# A nanobody against a MarR-type protein

The starting design is a nanobody that meets an arginine-rich face of a bacterial HTH MarR-type domain-containing protein through its binding loops, chiefly CDR1 and CDR3. All structures are computed, and every effect on binding is a judgment drawn from a modelled interface, not a measurement.

Target sequence: MREVSNMLEAMELLRRRVHREMPIQHIVLLLTVAENPGITMPELVTRLDMPQGTVSRNVKILSSYVEWENGVARTRGRNLLRTLPDADNRHVLAVFLTGRGEALVQELGRTVGGSRSDGLAPKPVHRSDYAAGGLGLH

Starting nanobody: QVQLVETGGGLVQAGGSLRLSCATSGFEIPWFSMGWYRQAPGKERELVASILADGGTNYADSVKGRFTISRDNAKNTISLEMNSLKPDDTAVYYCNIDEDDYDDEDNWGQGTQVTVSS

Structure prediction before any mutation:
């Protein structure tokens, strides 16, 4: 039951920080990018068996984009992902986490693994054990 | 559960100032864009100001330069400082999450009445 409780806490973290009704396909896409930084949009289609239009729409929602509403420019999206032209094929986009995406995934990992998961004694798994560069990009 | 409680409204003379406050719970403010809205009698609710998760702000033309939206993450509150108030600013003011896919009518609070007299 501890593992179920950790998973519940991780899901509640997503609901508090991303969306109360976050679709599972967004979670899967986010975590796939976390495990495969720089994965391309076509590779996401193949890896997830997810149609191109769906991948494009989901990446957009999880990213940051500008939308005009009644003459006001508004930044939209979850700001968890970002895209760049792929280094090997500039006609496709490679997908990365933003700093906010990295921070969220790291907290999810801590939550699922539990502060007491692998060690019977606590280990320093918080941000101070890693370079601080992953913290400031929110 | 998402909860939003607006306070700080009242009756004020034209040219006066008010500061509205919005207490939030059920979500983490730094992760969302937030907005202040208003609804005058017989009119549709309209966005007045927004503050993005990254701190950027936007304002309706009718309030630009007079209103300031701000956020206090430690207190889980957002505020709207309203200066140079006009009778046309009379409305019930609401706060809410300002995201495309957040259109749940159950999130709205009771609002706070602002009345600006001549």
């Amino acid at each position: 039951m501890r593992e179920v409780s950790n998973m519940l806490e991780a899901m509640e973290l997503l609901r508090r920080r991303v969306h109360r009704e976050m679709p599972i396909q967004h979670i899967v896409l986010l975590l796939t990018v976390a495990e495969n930084p720089g994965i391309t949009m076509p590779e996401l289609v193949t890896r997830l068996d997810m149609p191109q239009g769906t991948v494009s729409r989901n990446v957009k929602i999880l990213s940051s984009y500008v939308e005009w509403e009644n003459g006001v420019a508004r930044t939209r999206g979850r700001n968890l992902l970002r895209t760049l032209p792929d280094a090997d094929n500039r006609h496709v986009l490679a997908v990365f986490l933003t700093g906010r995406g990295e921070a969220l995934v790291q907290e999810l990992g801590r939550t699922v693994g539990g502060s007491r998961s692998d060690g019977l004694a606590p280990k320093p798994v918080h941000r101070s054990d890693y370079a601080a560069g992953g913290l400031g990009l929110h | 559960q998402v909860q939003l409680v607006e306070t700080g409204g009242g009756l004020v003379q034209a040219g006066g100032s008010l500061r509205l406050s919005c207490a939030t719970s059920g979500f983490e403010i730094p992760w969302f864009s937030m907005g202040w809205y208003r609804q005058a009698p017989g009119k549709e609710r309209e966005l007045v100001a927004s503050i993005l998760a990254d701190g950027g702000t936007n304002y309706a033309d009718s309030v630009k330069g007079r209103f300031t939206i701000s956020r206090d993450n430690a207190k889980n509150t957002i505020s709207l400082e309203m200066n140079s108030l006009k009778p046309d600013d009379t409305a019930v003011y609401y706060c809410n999450i300002d995201e495309d896919d957040y259109d749940d009518e159950d999130n709205w609070g009771q609002g706070t009445q602002v009345t600006v007299s001549s």

Numbering runs sequentially along each chain, without an antibody scheme. In CDR1, Glu28 forms salt bridges with target Arg16 and Arg17, Trp31 lies against target Arg17, Arg100 and Leu104, and Phe32 covers target Arg16 to Val18. In CDR3, acidic residues 98 to 101 pair with target Arg74, Arg76 and Arg78, while Tyr102 and Asn107 reach target Arg20.

Each round modifies the parent sequence, the best design so far. Substitutions are always in the binder.

## CDR1 and the target's Arg16 helix

Round 1 changes glutamate 28 to aspartate and proline 30 to aspartate, and predicted association is favored over the parent sequence. The shorter Asp28 keeps the salt bridges and backbone hydrogen bond while adding packing against target Arg16. Asp30 loses proline's backbone bond to target Arg100, though its charge may suit this basic surface. Both substitutions carry forward.

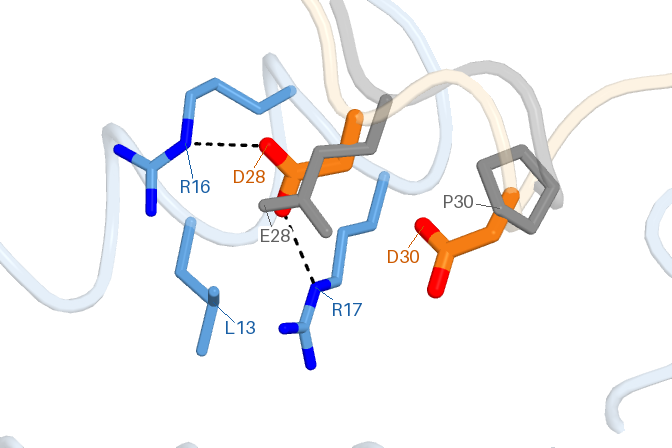
Substitutions to Asp28 and Asp30 near target Arg16 and Arg17, with old side chains gray, new ones orange and target residues blue. Here and below, any dashes link polar atoms that lie close in one sampled model; only those that persist from model to model count as bonds in the text.

Round 2 changes glycine 26 to asparagine, phenylalanine 27 to isoleucine and phenylalanine 32 to leucine; predicted affinity decreases. Positions 26 and 27 only graze target Arg16, before and after. Leu32 holds target Arg17 and Val18 but loses Arg16, although that loss alone need not explain the result.

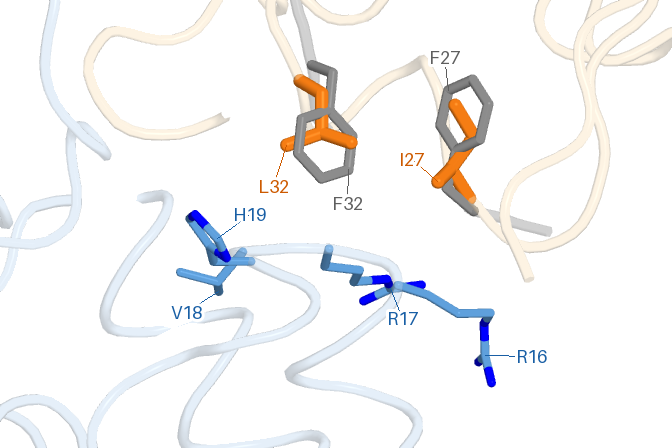
Substitutions to Leu32 and Ile27 beside target Arg16 to His19.

## The acidic CDR3 and neighboring loops

Round 3 changes alanine 53 to isoleucine and glutamate 99 to arginine, and the variant ranks lower for predicted binding. Ile53, in CDR2, gains packing on target Arg100. However, Arg99 forfeits the salt bridge to target Arg78, the pose shifts, and binder Asp100 loses its bridge to target Arg76. A positive charge among arginines is the likely liability.

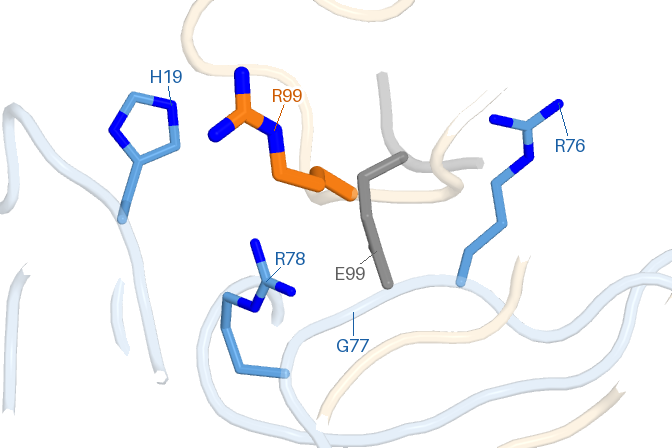
The substitution to Arg99 near target His19, Arg76 and Arg78.

Round 4 changes phenylalanine 32 to glutamine and glutamate 99 to glycine. Its modelled binding is judged worse. Gln32 trades broad packing for a hydrogen bond to the backbone of target Arg17, and glycine cannot pair with target Arg78. New contacts with target Arg74 and Thr75 in the shifted pose apparently fail to compensate.

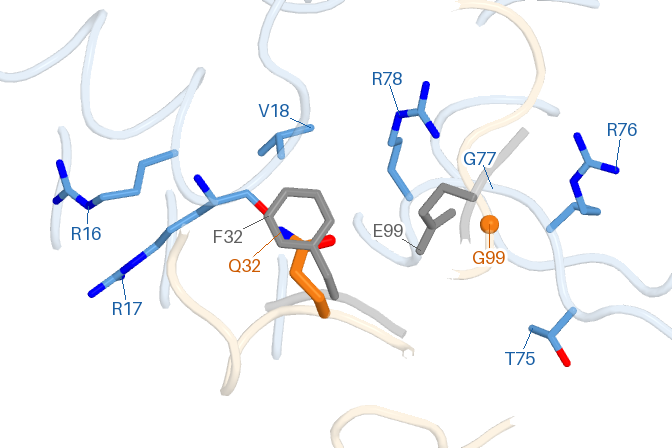
Substitutions to Gln32 and Gly99 with target Arg16 to Val18 and Thr75 to Arg78.

## Aromatic and charged contacts across CDR1 and CDR3

Round 5 changes tryptophan 31 and phenylalanine 32 to glutamate and aspartate 101 to asparagine, giving a far worse predicted binder. No reliable pose emerges, so explanations must rest on the parent's contacts. Both rings lay against nonpolar parts of the target, which glutamate covers poorly, and Asn101 lacks the charge that paired with target Arg78.

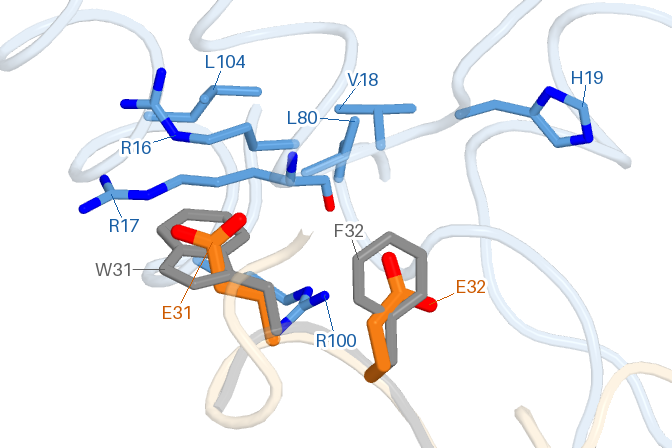
Substitutions to Glu31 and Glu32, overlaid on the parent's pose, near target Arg17, Val18 and Leu104.

In round 6, with aspartate 28 to serine and tyrosine 102 to lysine, binding is expected to be much weaker. The model cannot place the binder with confidence. Serine cannot form salt bridges with target Arg16 and Arg17, and lysine replaces the ring on target His19 with a positive charge near Arg20.

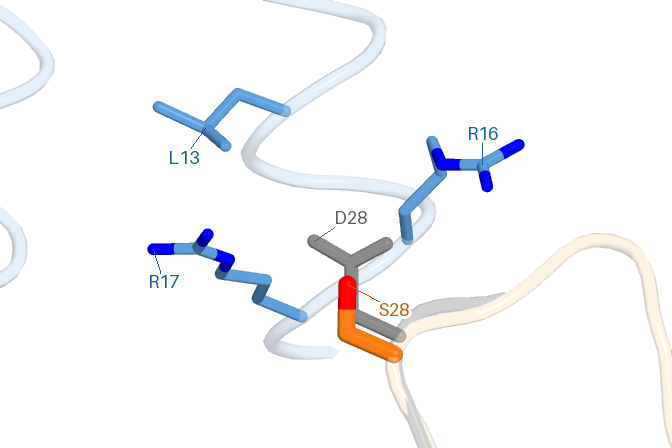
The substitution to Ser28 near target Leu13, Arg16 and Arg17.

Round 7 changes tryptophan 31 to tyrosine, aspartate 98 to glutamate and tyrosine 102 to glutamate; computed association is strongly disfavored. The pose is uncertain. The first two substitutions look conservative, but a smaller ring may cover target Leu104 less well, and a longer acid may fit poorly between target Arg74 and Arg76. The ring against target His19 also goes.

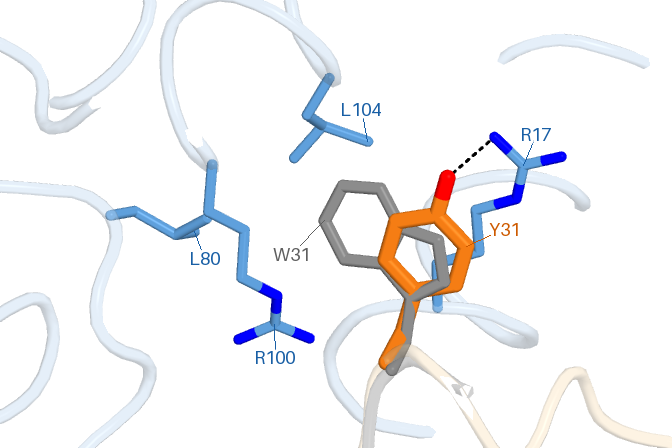
The substitution to Tyr31 among target Arg17, Leu80, Arg100 and Leu104.

Round 8 changes aspartate 28 to tyrosine and glutamate 99 to tryptophan, and predicted affinity falls sharply. No dependable pose is found. Aromatic rings can stack on arginine, but here they probably cannot replace salt bridges to target Arg16, Arg17 and Arg78.

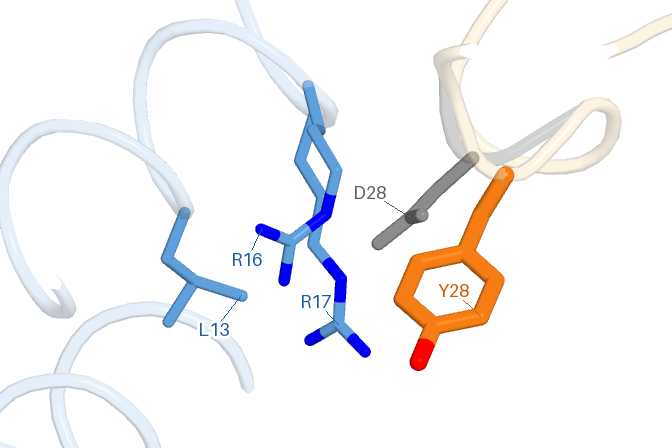
The substitution to Tyr28, overlaid on the parent's pose, near target Arg16 and Arg17.

Round 9 changes aspartate 30 to phenylalanine, alanine 53 to proline and tyrosine 102 to aspartate, and ranks far lower for predicted binding. Its placement is unresolved. Positions 30 and 53 only brushed target Arg100, so losing tyrosine's packing on target His19 is one suspect; proline may also distort CDR2.

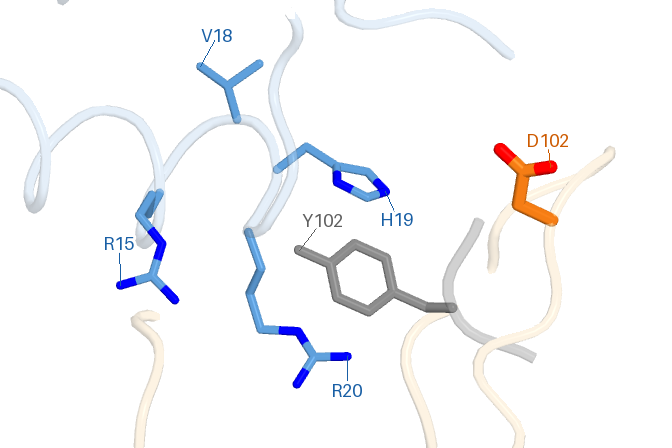
The substitution to Asp102, overlaid on the parent's pose, near target His19 and Arg20.

Round 10 changes phenylalanine 32 to tyrosine and aspartate 98 to glycine. Modelled binding is judged far worse, with no trustworthy pose. Tyrosine retains a ring, whereas glycine removes the salt bridges to target Arg74 and Arg76 and may loosen CDR3, making it the likelier cause.

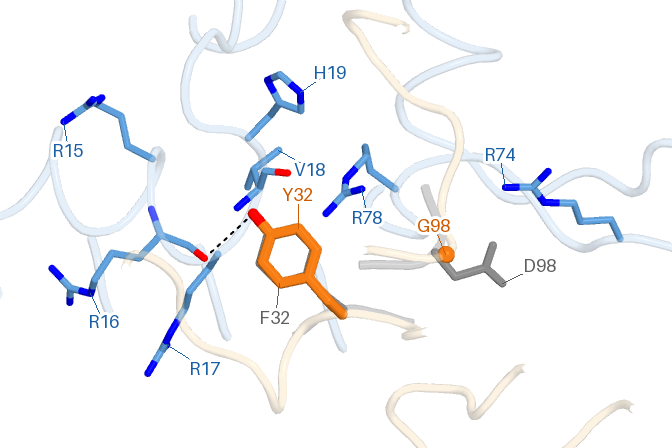
Substitutions to Tyr32 and Gly98 with target Arg16 to Val18, Arg74 and Arg78.

## Around target His19 and Arg20

Round 11 changes phenylalanine 27 to glutamate and asparagine 107 to aspartate, yielding a much poorer predicted binder. The pose is unreliable, and the old contacts explain little: Phe27 grazed target Arg16, and aspartate could in principle keep Asn107's hydrogen bond to target Arg20. Phe27 may help support its own loop.

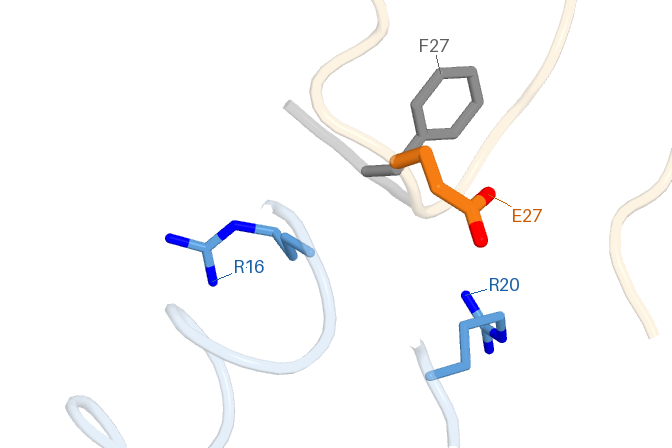
The substitution to Glu27 near target Arg16 and Arg20.

In round 12, with phenylalanine 27 to tyrosine, aspartate 28 to asparagine and asparagine 107 to leucine, expected binding is weaker. The pose shifts, and Tyr27 gains packing on target Arg16 and His19 and a hydrogen bond to Arg20's backbone. Neutral Asn28 loses the salt bridges, however, and binder positions 102 and 107 lose their bonds to target Arg20. These losses seem to outweigh the gains.

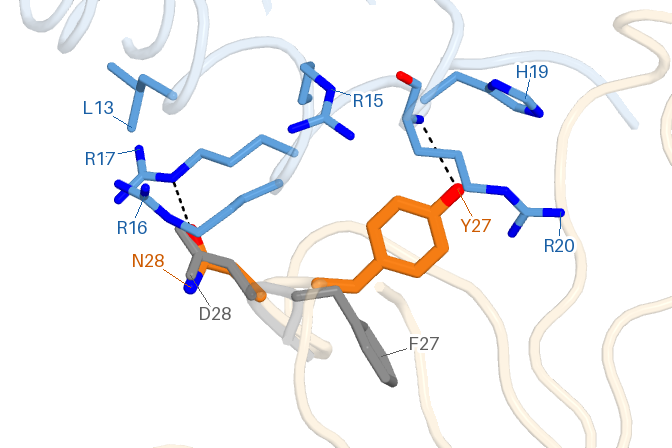
Substitutions to Asn28 and Tyr27 near target Arg16, Arg17, His19 and Arg20.

Round 13 changes phenylalanine 32 to glutamine, aspartate 98 to proline and tyrosine 102 to arginine; predicted association is heavily disfavored. No pose is convincing. The variant gives up both rings and the acid that paired with target Arg74 and Arg76, so blame cannot be apportioned.

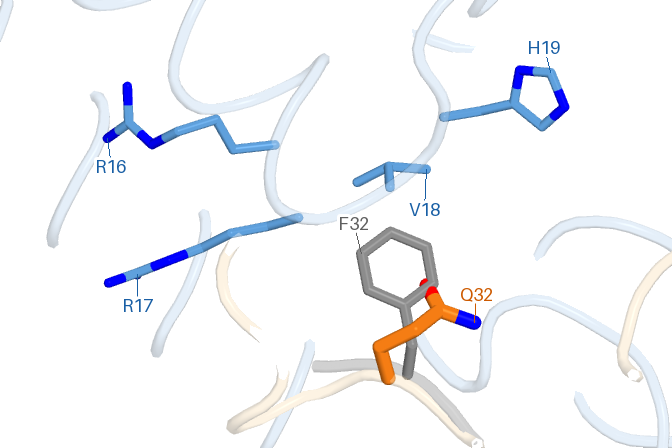
The substitution to Gln32, overlaid on the parent's pose, beside target Arg16 to His19.

Round 14 changes phenylalanine 32 to leucine and asparagine 107 to phenylalanine, and predicted affinity roughly matches the parent sequence, which is retained. Leu32 makes only light contact with target Arg16 to Val18. Phe107 swaps a hydrogen bond for packing on target Arg20, joined by binder Phe27, which may offset the loss.

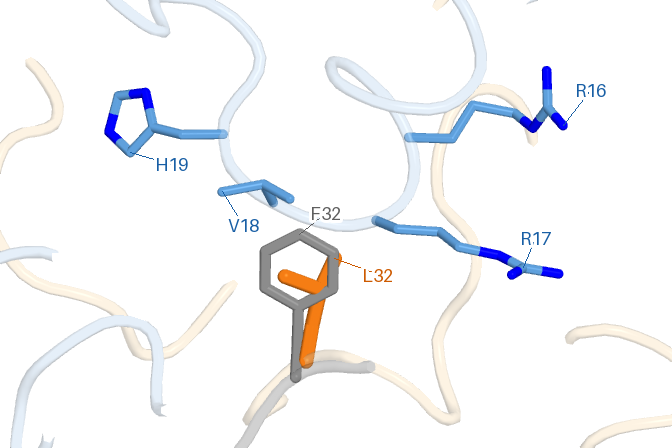
The substitution to Leu32 beside target Arg16 to His19.

Round 15 changes aspartate 28 to asparagine, phenylalanine 32 to methionine and asparagine 107 to glutamate, and ranks much lower for computed binding. The binder has no settled position. Losing both the charge and the ring facing target Arg16 and Arg17 may be more than an acid near target Arg20 can repay.

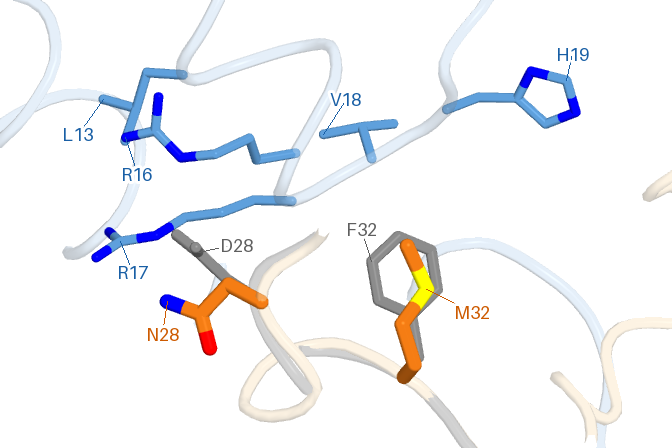
Substitutions to Asn28 and Met32, overlaid on the parent's pose, near target Arg16 to His19.

## Around target Arg100 and the Arg74 to Asn79 segment

Round 16 changes tryptophan 31 to glutamine, aspartate 98 to leucine and glutamate 99 to tyrosine. Predicted binding is judged far worse. With no reliable pose, the plausible causes are the missing ring against target Arg100 and Leu104 and the missing acids opposite target Arg74, Arg76 and Arg78.

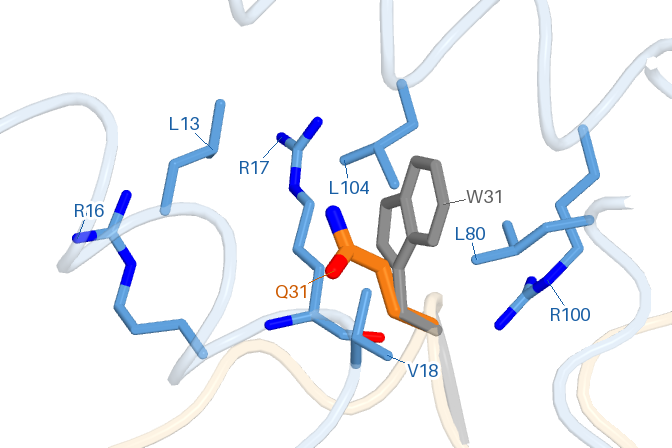
The substitution to Gln31, overlaid on the parent's pose, near target Arg17, Arg100 and Leu104.

Round 17 changes serine 33 to asparagine, leucine 52 to alanine and alanine 53 to isoleucine, giving a far better predicted binder. Positions 33 and 52 previously had no stable contact. Now Asn33 hydrogen-bonds to the backbone of target Thr75 and Gly77, and Ala52 rests on Thr75. Ile53 packs against target Arg78, Asn79 and Arg100, while binder Asn58 engages target Ala73.

The smaller residue at 52 may let CDR2 approach more closely. Ile53 also appeared in round 3, so its value probably depends on its companions. All three substitutions carry forward.

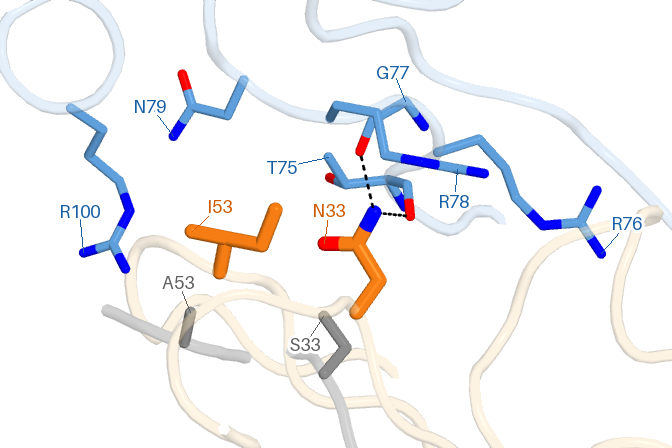
Substitutions to Ile53 and Asn33 with target Thr75 to Asn79 and Arg100.

In round 18, with phenylalanine 27 to valine, aspartate 30 to threonine and phenylalanine 32 to tyrosine, expected binding is weaker than for the new parent sequence. Val27 still only skims target Arg16, and Thr30 keeps the backbone bond to target Arg100 that Asp30 gained in round 17. Tyr32 bonds to the backbone of target Arg16 and reaches Arg78, but leaves Arg17 and Val18. Binder Asp28 loses its salt bridge and backbone bond to target Arg16, a likely cost.

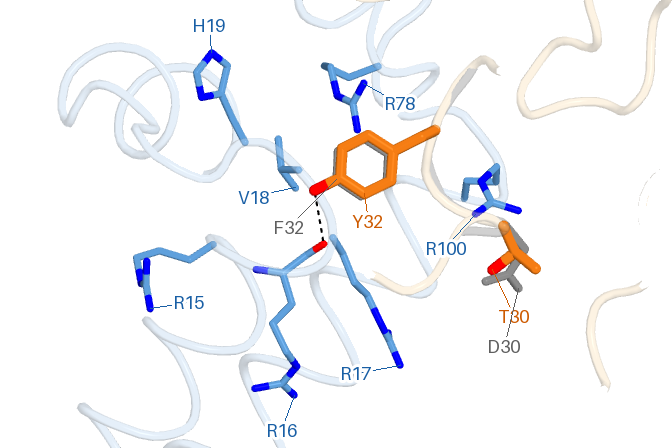
Substitutions to Tyr32 and Thr30 near target Arg16 to Val18, Arg78 and Arg100.

## The assembled interface

The best design is that of round 17, carrying Asp28, Asp30, Asn33, Ala52 and Ile53. Its interface is modelled confidently, and its predicted binding is far better than at the start.

Final nanobody: QVQLVETGGGLVQAGGSLRLSCATSGFDIDWFNMGWYRQAPGKERELVASIAIDGGTNYADSVKGRFTISRDNAKNTISLEMNSLKPDDTAVYYCNIDEDDYDDEDNWGQGTQVTVSS

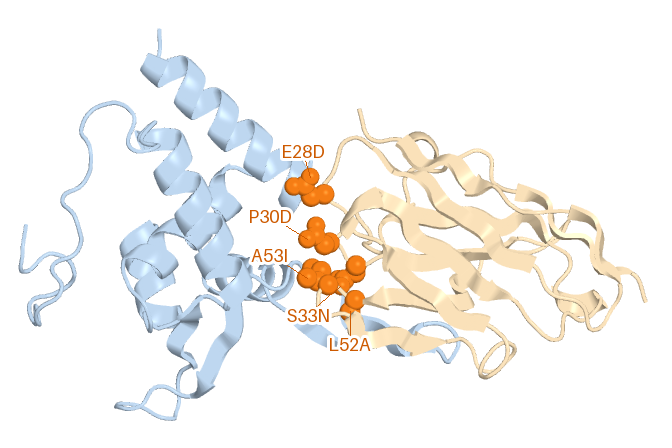
The final complex, with the target pale blue, the binder pale orange and side chains that differ from the start as orange spheres.

Because substitutions always came in groups, lessons about single positions remain inferences. The predictions favor acids facing the target's arginines: binder Asp28 for Arg16 and Arg17, Asp98 and Asp100 for Arg76 (Asp98 also for Arg74), and Glu99 and Asp101 for Arg78. They favor aromatic packing from binder Trp31 on target Arg17, Arg100 and Leu104, Phe32 on target Arg16 to Val18, and Tyr102 on target His19, although leucine at 32 is tolerated alongside Phe107. Along target Thr75 to Asn79, they favor a hydrogen-bonding asparagine at binder position 33, a small residue at 52 and a branched hydrophobic one at 53, taken together.

The predictions argue against removing the paired acids, adding positive charge to CDR3, or exchanging the rings for polar or charged side chains, even acids that might seem to suit so basic a target.